# Fitting a helical minibinder to a DUF2489 domain-containing protein

This site on the DUF2489 domain-containing protein poses a problem of mixed chemistry. Its helices present aliphatic and aromatic side chains interspersed with charged and polar groups, so a binder has to cover greasy surface while paying for any polar atom it takes out of water.

The target sequence: MISDWTALTALVVSFIAYLEAKKMNKTGEAVQALCSVIDASEKTQTYLQRRAEGAGRDRETEYELAQEWSRAAFIISRINKDLSVRLDQKSQFWRNPETWDAGKGKKVDISLESVKQDAKRLMDSYA

The starting design, a two-helix minibinder of 63 residues: DAVMKLIELLDRYTDILEQLFEKYPASDPEGRKKYFELAAEQFEIHYKEAEQIIKDFKEEEAQ

Computed backbone of the complex, before any changes:
């Protein structure tokens, strides 16, 4: 069993090292934002894996995830306000985990439909 | 901008994993198996997209 997110994280970290080696004075804030998003993403994936393996819900970890995504949103806000809003939505989700507790009924939707809508918003914000 | 594309990729990938977990909870052995199968597929898609973003950036810079 391969730790898939570890490989993706390593790929992106390797790219950051490449950027630092090449010049990078104009991308410092963007690289800092990428580092914060990698960190938040990796911690989220670790938590989801533990839950998928049978671990119980851990409220303290969920609050920490909210903090990490809020930090990422704050850093990116100086560069891309639309993306900052989307990252803050992740923070708000983890802060109010009622969507997880109420998962059998319809509340805050993290279904496949929500994933499709997020992808569409990203495409629209680039246009 | 490659960095912004990677940030958006990680955001999207994380959202997908959260939603797969909600749809296929570990309390159901079939759900657990389905979660890991679909997560592996999403990893492959996003990993290849990240590689392409980096490759495109390096090729543009090398010109």

All structures and binding effects here are computed rather than measured, and may be mistaken. Each variant is built on the best design so far, the template, and compared with it. Substitutions are always in the binder, and target residues are labelled as such.

## 1. L9W/Y13T/Y47N

On helix 1, L9 grazes target L8, and Y13 lies against target L8 and Q45. On helix 2, Y47 covers target A7, L8 and L11. These substitutions likely make a far looser binder, so the starting design remains the template.

W9 reaches target A119 and L122, T13 meets target W5, and N47 hydrogen-bonds to the backbone of target D4 and L8. Stripping two aromatic rings from around target L8 probably costs more than these contacts repay, though the bulky tryptophan could share the blame.

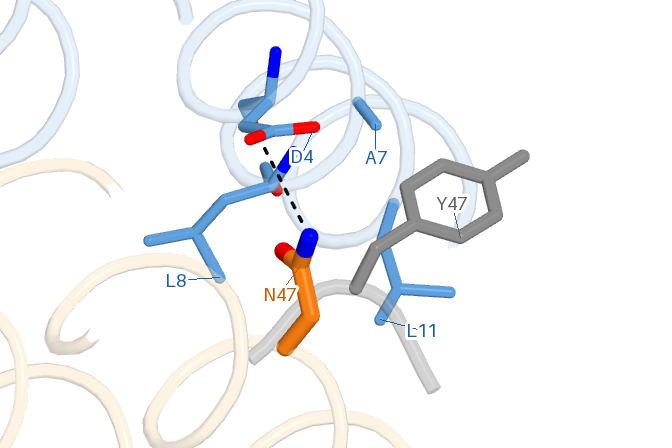
Y47N, with the old side chain gray, the new one orange, and target D4, A7, L8 and L11 blue. In every panel, a dashed line is a polar contact in that particular model; the text follows the consensus of the predictions, so the two can differ.

## 2. L17A/K23E

In helix 1, L17 rests on target Q45, while K23 has no steady partner. At first look, the pair seems neutral for predicted binding, and the template stays.

A17 only brushes target Q45 and L48, and E23 remains free. A leucine lying against a polar glutamine apparently contributes little.

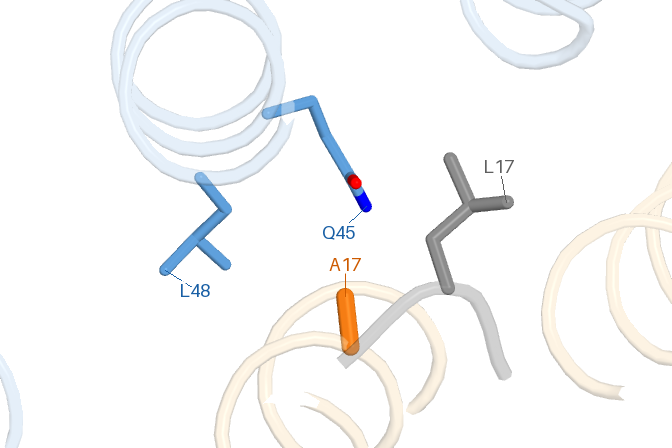
L17A beside target Q45 and L48.

## 3. I54M/E61S

Late in helix 2, I54 sits against target L11 and F15, and E61 hydrogen-bonds to target Y18. With both substitutions in place, the binder is predicted to match the template, which is kept.

M54 holds the same hydrophobic patch and adds target V12, while S61 loses the hydrogen bond. The effects may be small, or may cancel.

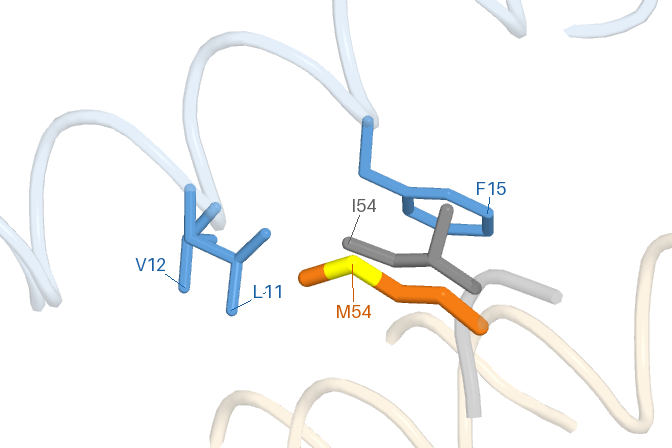
I54M with target L11, V12 and F15.

## 4. D11A/F43Q

D11, on helix 1, contacts target L87 and makes a salt bridge and backbone hydrogen bond with target K90. F43, on helix 2, lies over target D4, A7 and L8. The pair likely makes a tighter binder, and this variant becomes the template.

A11 makes only glancing contact, and binder T14 switches its hydrogen bond from target S41 to K90. Q43 bonds to the backbone of target D4 and meets target W5. Removing a carboxylate from beside a leucine may ease desolvation, and an amide may suit the target's polar helix end, but neither substitution is tested alone.

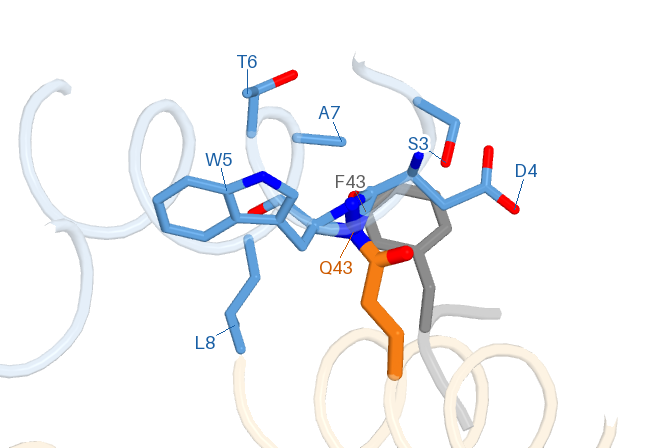
F43Q alongside target S3 through L8.

## 5. L20E/Y47H

L20, on helix 1, touches target I110, and Y47 still covers target A7, L8 and L11. In the model this pair looks binding-neutral and is not retained.

E20 has no stable contact, while H47 keeps target A7 and L11. A smaller ring seems sufficient here.

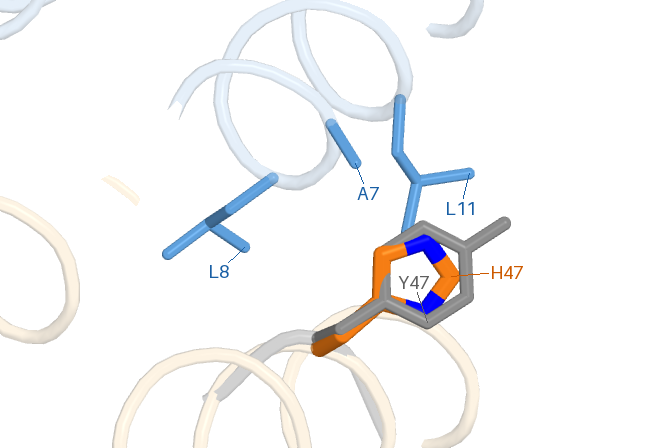
Y47H against target A7, L8 and L11.

## 6. D15V/L20N

Midway along helix 1, D15 forms salt bridges with target R86 and K90, while L20 touches target I110. So substituted, the binder is expected to equal the template, which stands.

V15 lies against target K90 and V115, and N20 disengages. Nonpolar contact may compensate for the salt bridges, which often yield little net energy near solvent.

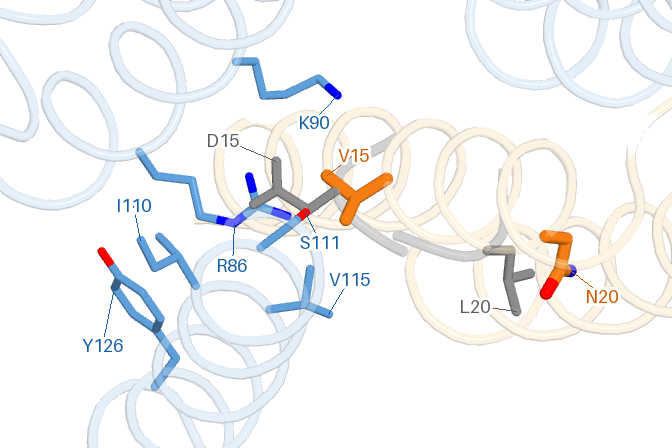
D15V/L20N with target R86, K90, I110 and V115.

## 7. E18M/Y24Q/P25K

E18, on helix 1, pairs with target K90, leans on target F93 and W94, and hydrogen-bonds to the latter. Loop residues Y24 and P25 have no steady partners. The result is likely neither tighter nor looser, leaving the template unchanged.

M18 fits against target T44, F93 and W94, and the two loop positions stay free. Methionine on aromatic rings plausibly makes up for the lost polar bonds.

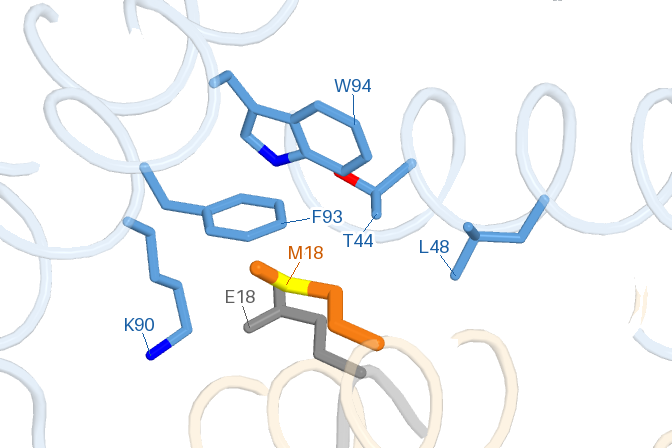
E18M among target T44, K90, F93 and W94.

## 8. I16V/Q43S

I16, on helix 1, skims target V115, while Q43 touches target D4 and W5 and bonds to the former's backbone. Shortening both seems to leave predicted binding alone, and neither is kept.

V16 stays marginal, and S43 retains both neighbours without the hydrogen bond. That bond alone therefore seems unlikely to explain the gain in variant 4.

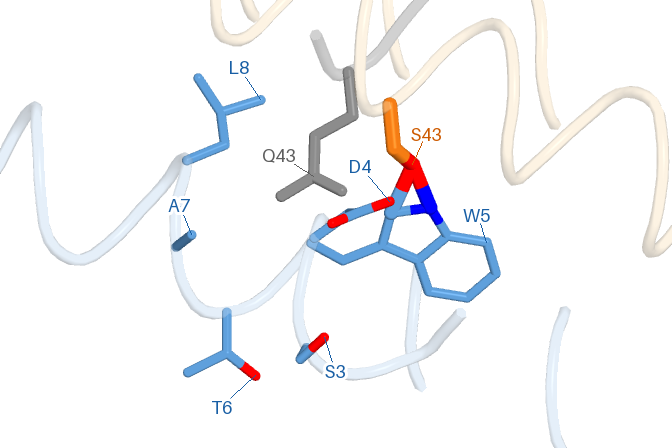
Q43S near target D4 and W5.

## 9. E22W/K23Y/A26R

Where helix 1 runs into the loop, E22, K23 and A26 touch target F93, I110 and A52, respectively. With all three replaced, the binder is computed to match the template, which carries on.

W22 finds target W100, but Y23 and R26 hold no lasting contact. The aromatic pairing may merely offset those losses.

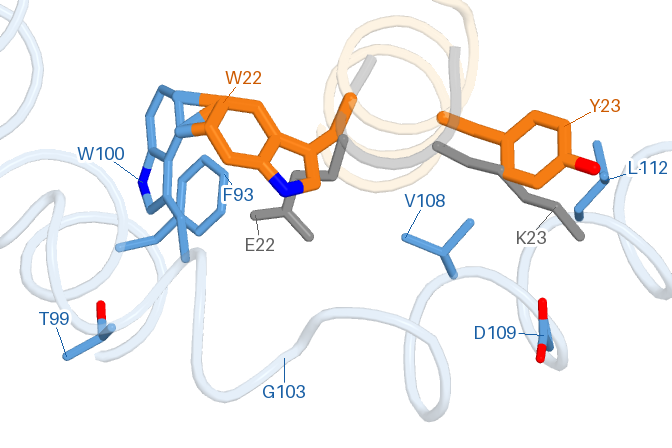
E22W/K23Y with target F93, W100 and V108.

## 10. K34F/L38I

On helix 2, K34 has no steady partner and L38 just reaches target L112. These substitutions likely leave affinity where it was, and are set aside.

F34 contacts target I110, S111, L112 and V115, and I38 meets target V115 and K116. Binder L20 and Q42 lose their hold on that same patch, so coverage may simply be redistributed.

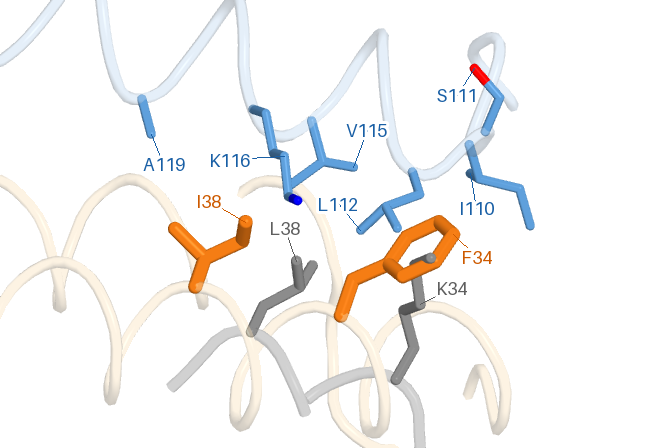
K34F/L38I facing target I110, L112, V115 and K116.

## 11. K23Y/Y35H/E61W

K23 touches target I110, and Y35, early in helix 2, rests on target A52. E61 hydrogen-bonds to target Y18 and touches target M24. This set seems to hurt predicted binding and is dropped.

Y23 and H35 make no steady contact, and W61 keeps only target M24. Binder F21 and A26 also lose target R51 and A52, respectively. Since K23Y and loss of the E61 hydrogen bond each appear in neutral variants, suspicion falls on Y35H, although tryptophan's bulk could contribute.

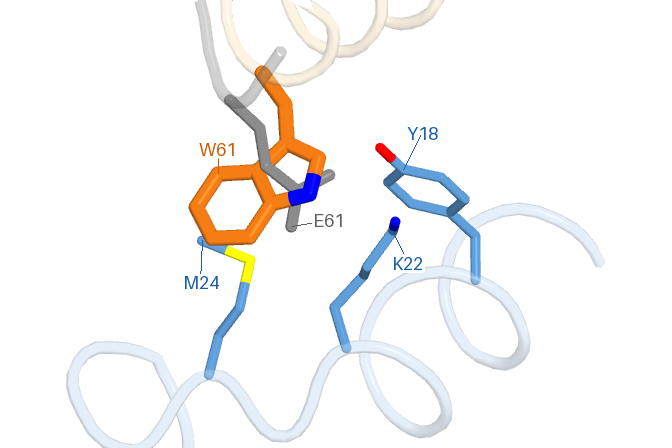
E61W beside target Y18, K22 and M24.

## 12. E18D/F36L/E51R

E18 engages target K90, F93 and W94. On helix 2, F36 covers target A52 and E53, and E51 touches target L11. The modelled binder performs like the template and does not replace it.

The shorter D18 keeps only the salt bridge, L36 keeps target A52, and R51 still meets target L11. The bond to target W94 again looks dispensable.

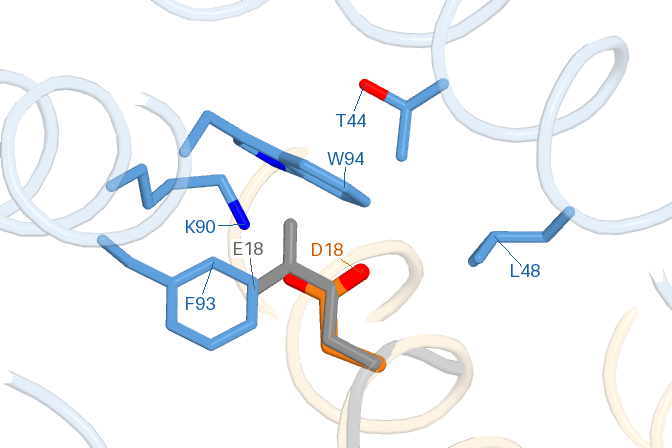
E18D with target K90, F93 and W94.

## 13. L10F/L17M

L10, on helix 1, nestles among target L8, V37 and I38, and L17 rests on target Q45. The pair likely makes binding neither tighter nor looser, so the template holds.

F10 exchanges target V37 for V12, and M17 makes only light contact. The hydrophobic pocket apparently accepts a ring without rewarding it.

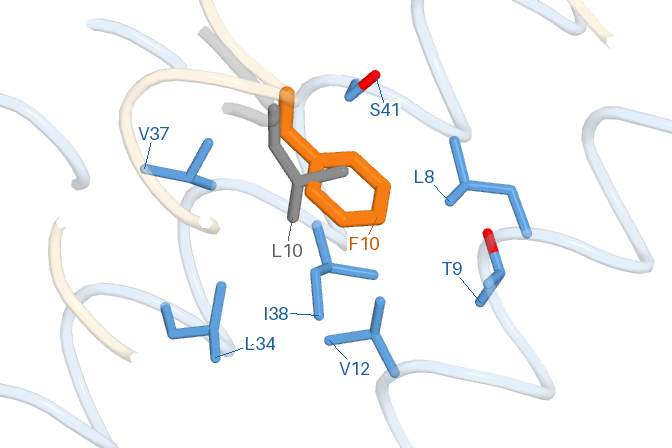
L10F among target L8, V12, V37 and I38.

## 14. A26E/Q42W/E61Y

A26 touches target A52, Q42 on helix 2 touches target V115, and E61 engages target Y18 and M24. The prediction reads as binding-neutral, and nothing is carried forward.

E26 forms a salt bridge with target R51, W42 adds target D118, and Y61 keeps only target M24. These gains may be too peripheral to matter, or balanced by losing target Y18.

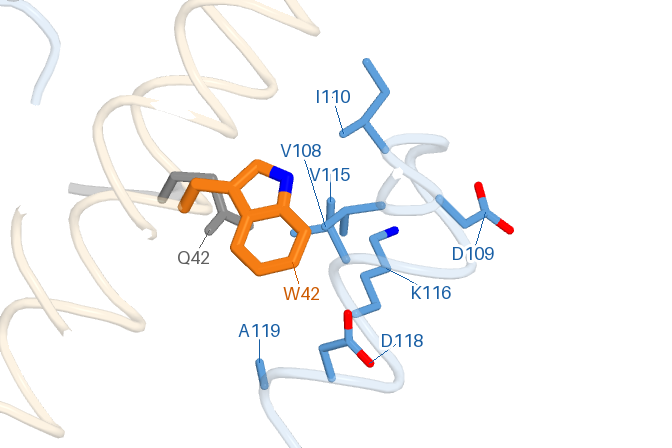
Q42W near target V115 and D118.

## 15. L9M/D15Y

In this template L9 sits against target L8, and D15 pairs with target R86 and K90. With both replaced, the binder is predicted to match the template, which stays.

M9 preserves the hydrophobic contact, whereas Y15 only grazes target K90. As in variant 6, the salt bridges seem expendable.

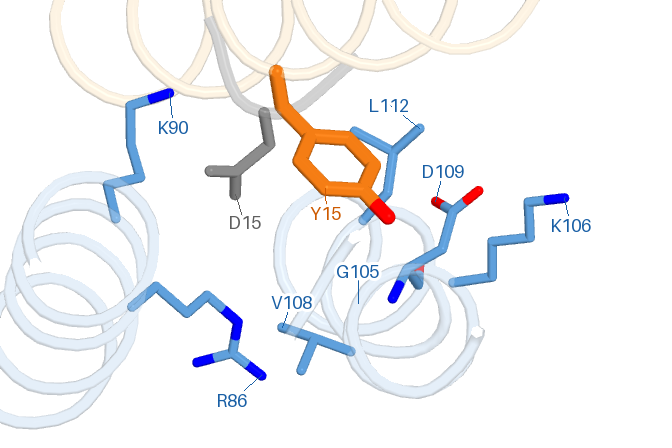
D15Y beside target R86 and K90.

## 16. D1S/Q19E/A26G

The N-terminal D1 has no steady partner, Q19 on helix 1 brushes target K106 and V108, and A26 touches target A52. Together the substitutions likely make a tighter binder, and this becomes the template.

E19 now lies against target L122, S1 stays free, and G26 only skims the surface. Binder E22 gains target W100, and binder I45 gains target M123. The contacts offer no clear explanation; glycine might let the loop settle differently, but no single substitution can be credited.

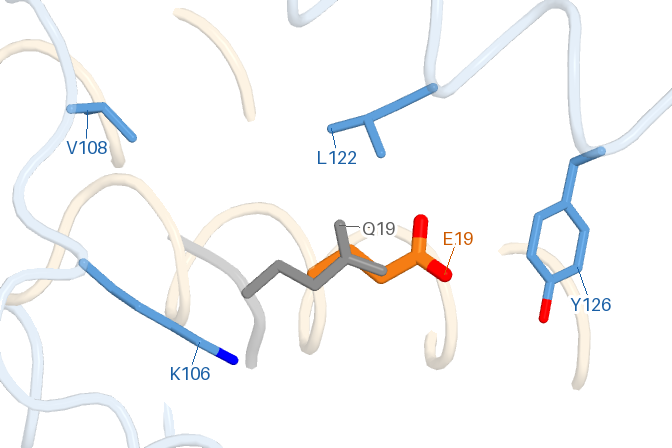
Q19E with target K106, V108, L122 and Y126.

## 17. I7V/L9S

I7, on helix 1, fits among target A33, L34 and L83, and L9 sits against target L8. The pair seems to weaken computed binding and is discarded.

V7 loses target A33, S9 loses contact altogether, and binder Y13 no longer hydrogen-bonds to target Q45. Reduced hydrophobic burial is the probable cause, at either position or both.

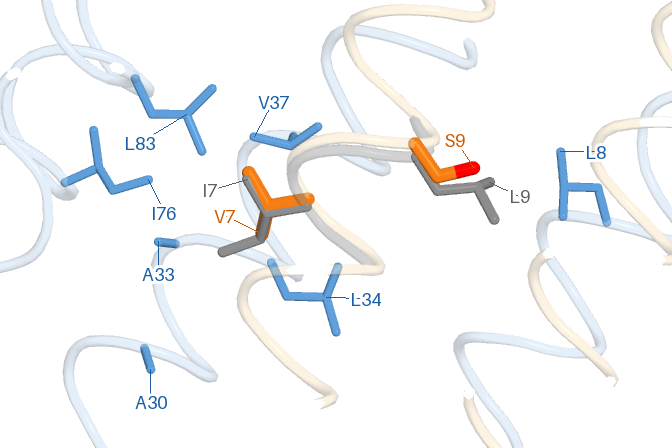
I7V/L9S with target L8, A33, L34 and L83.

## 18. V3I/I7A/D15E

Near the start of helix 1, V3 touches target A30 and L34, and I7 meets target A33, L34 and L83. D15 pairs with target R86 and K90 and touches target Y126. With these replaced, the binder is expected to match the template, which is retained.

The pose shifts: I3 adds target L19, A7 meets target V37, and E15 keeps the salt bridge to target R86. Position 7 can apparently shrink, which points toward L9S in variant 17, although the larger I3 or the shift may compensate here.

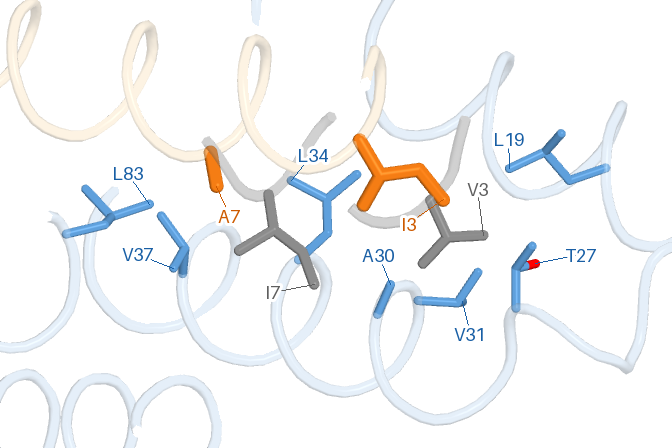
V3I/I7A among target L19, A30, L34 and V37.

## What the target wants from a binder

The best design is variant 16, which carries D1S/D11A/Q19E/A26G/F43Q. It is predicted to be far better than the start, and its interface is modelled with confidence.

Its sequence: SAVMKLIELLARYTDILEELFEKYPGSDPEGRKKYFELAAEQQEIHYKEAEQIIKDFKEEEAQ

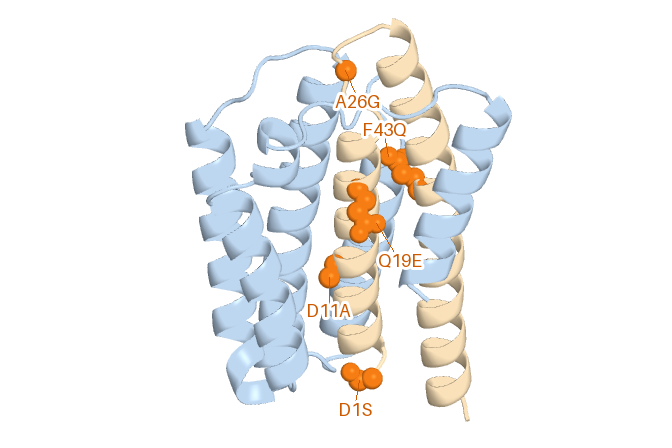
The final complex, with the target pale blue, the binder pale orange, and side chains that differ from the start as orange spheres.

The predictions favor a hydrophobic face on helix 1, where V3, L6, I7, L9 and L10 cover the surface around target L8, V12, L34 and V37. Position 9 appears to suit a medium-sized nonpolar side chain such as leucine or methionine. Farther along, Y13 and T14 hydrogen-bond to target Q45 and K90, respectively, and F21 lies against target L48 and W100. On helix 2, the models favor tyrosine at 35 against target A52, a ring at 47 over target A7 and L11, and nonpolar side chains at 54 and 57 around target F15. L6, T14, F21 and F57 are never varied, so their roles rest on modelled contacts alone.

The predicted gains come in groups: alanine at 11 with glutamine at 43, then serine at 1 with glutamate at 19 and glycine at 26. Positions 15 and 18 tolerate quite different chemistry, and added aromatic bulk at 22, 34 or 42 brings no evident benefit. The predictions argue against combinations that replace L9, Y13, Y35 or Y47 with smaller polar side chains, histidine at 47 excepted, probably because these uncover the surface around target L8 and A52.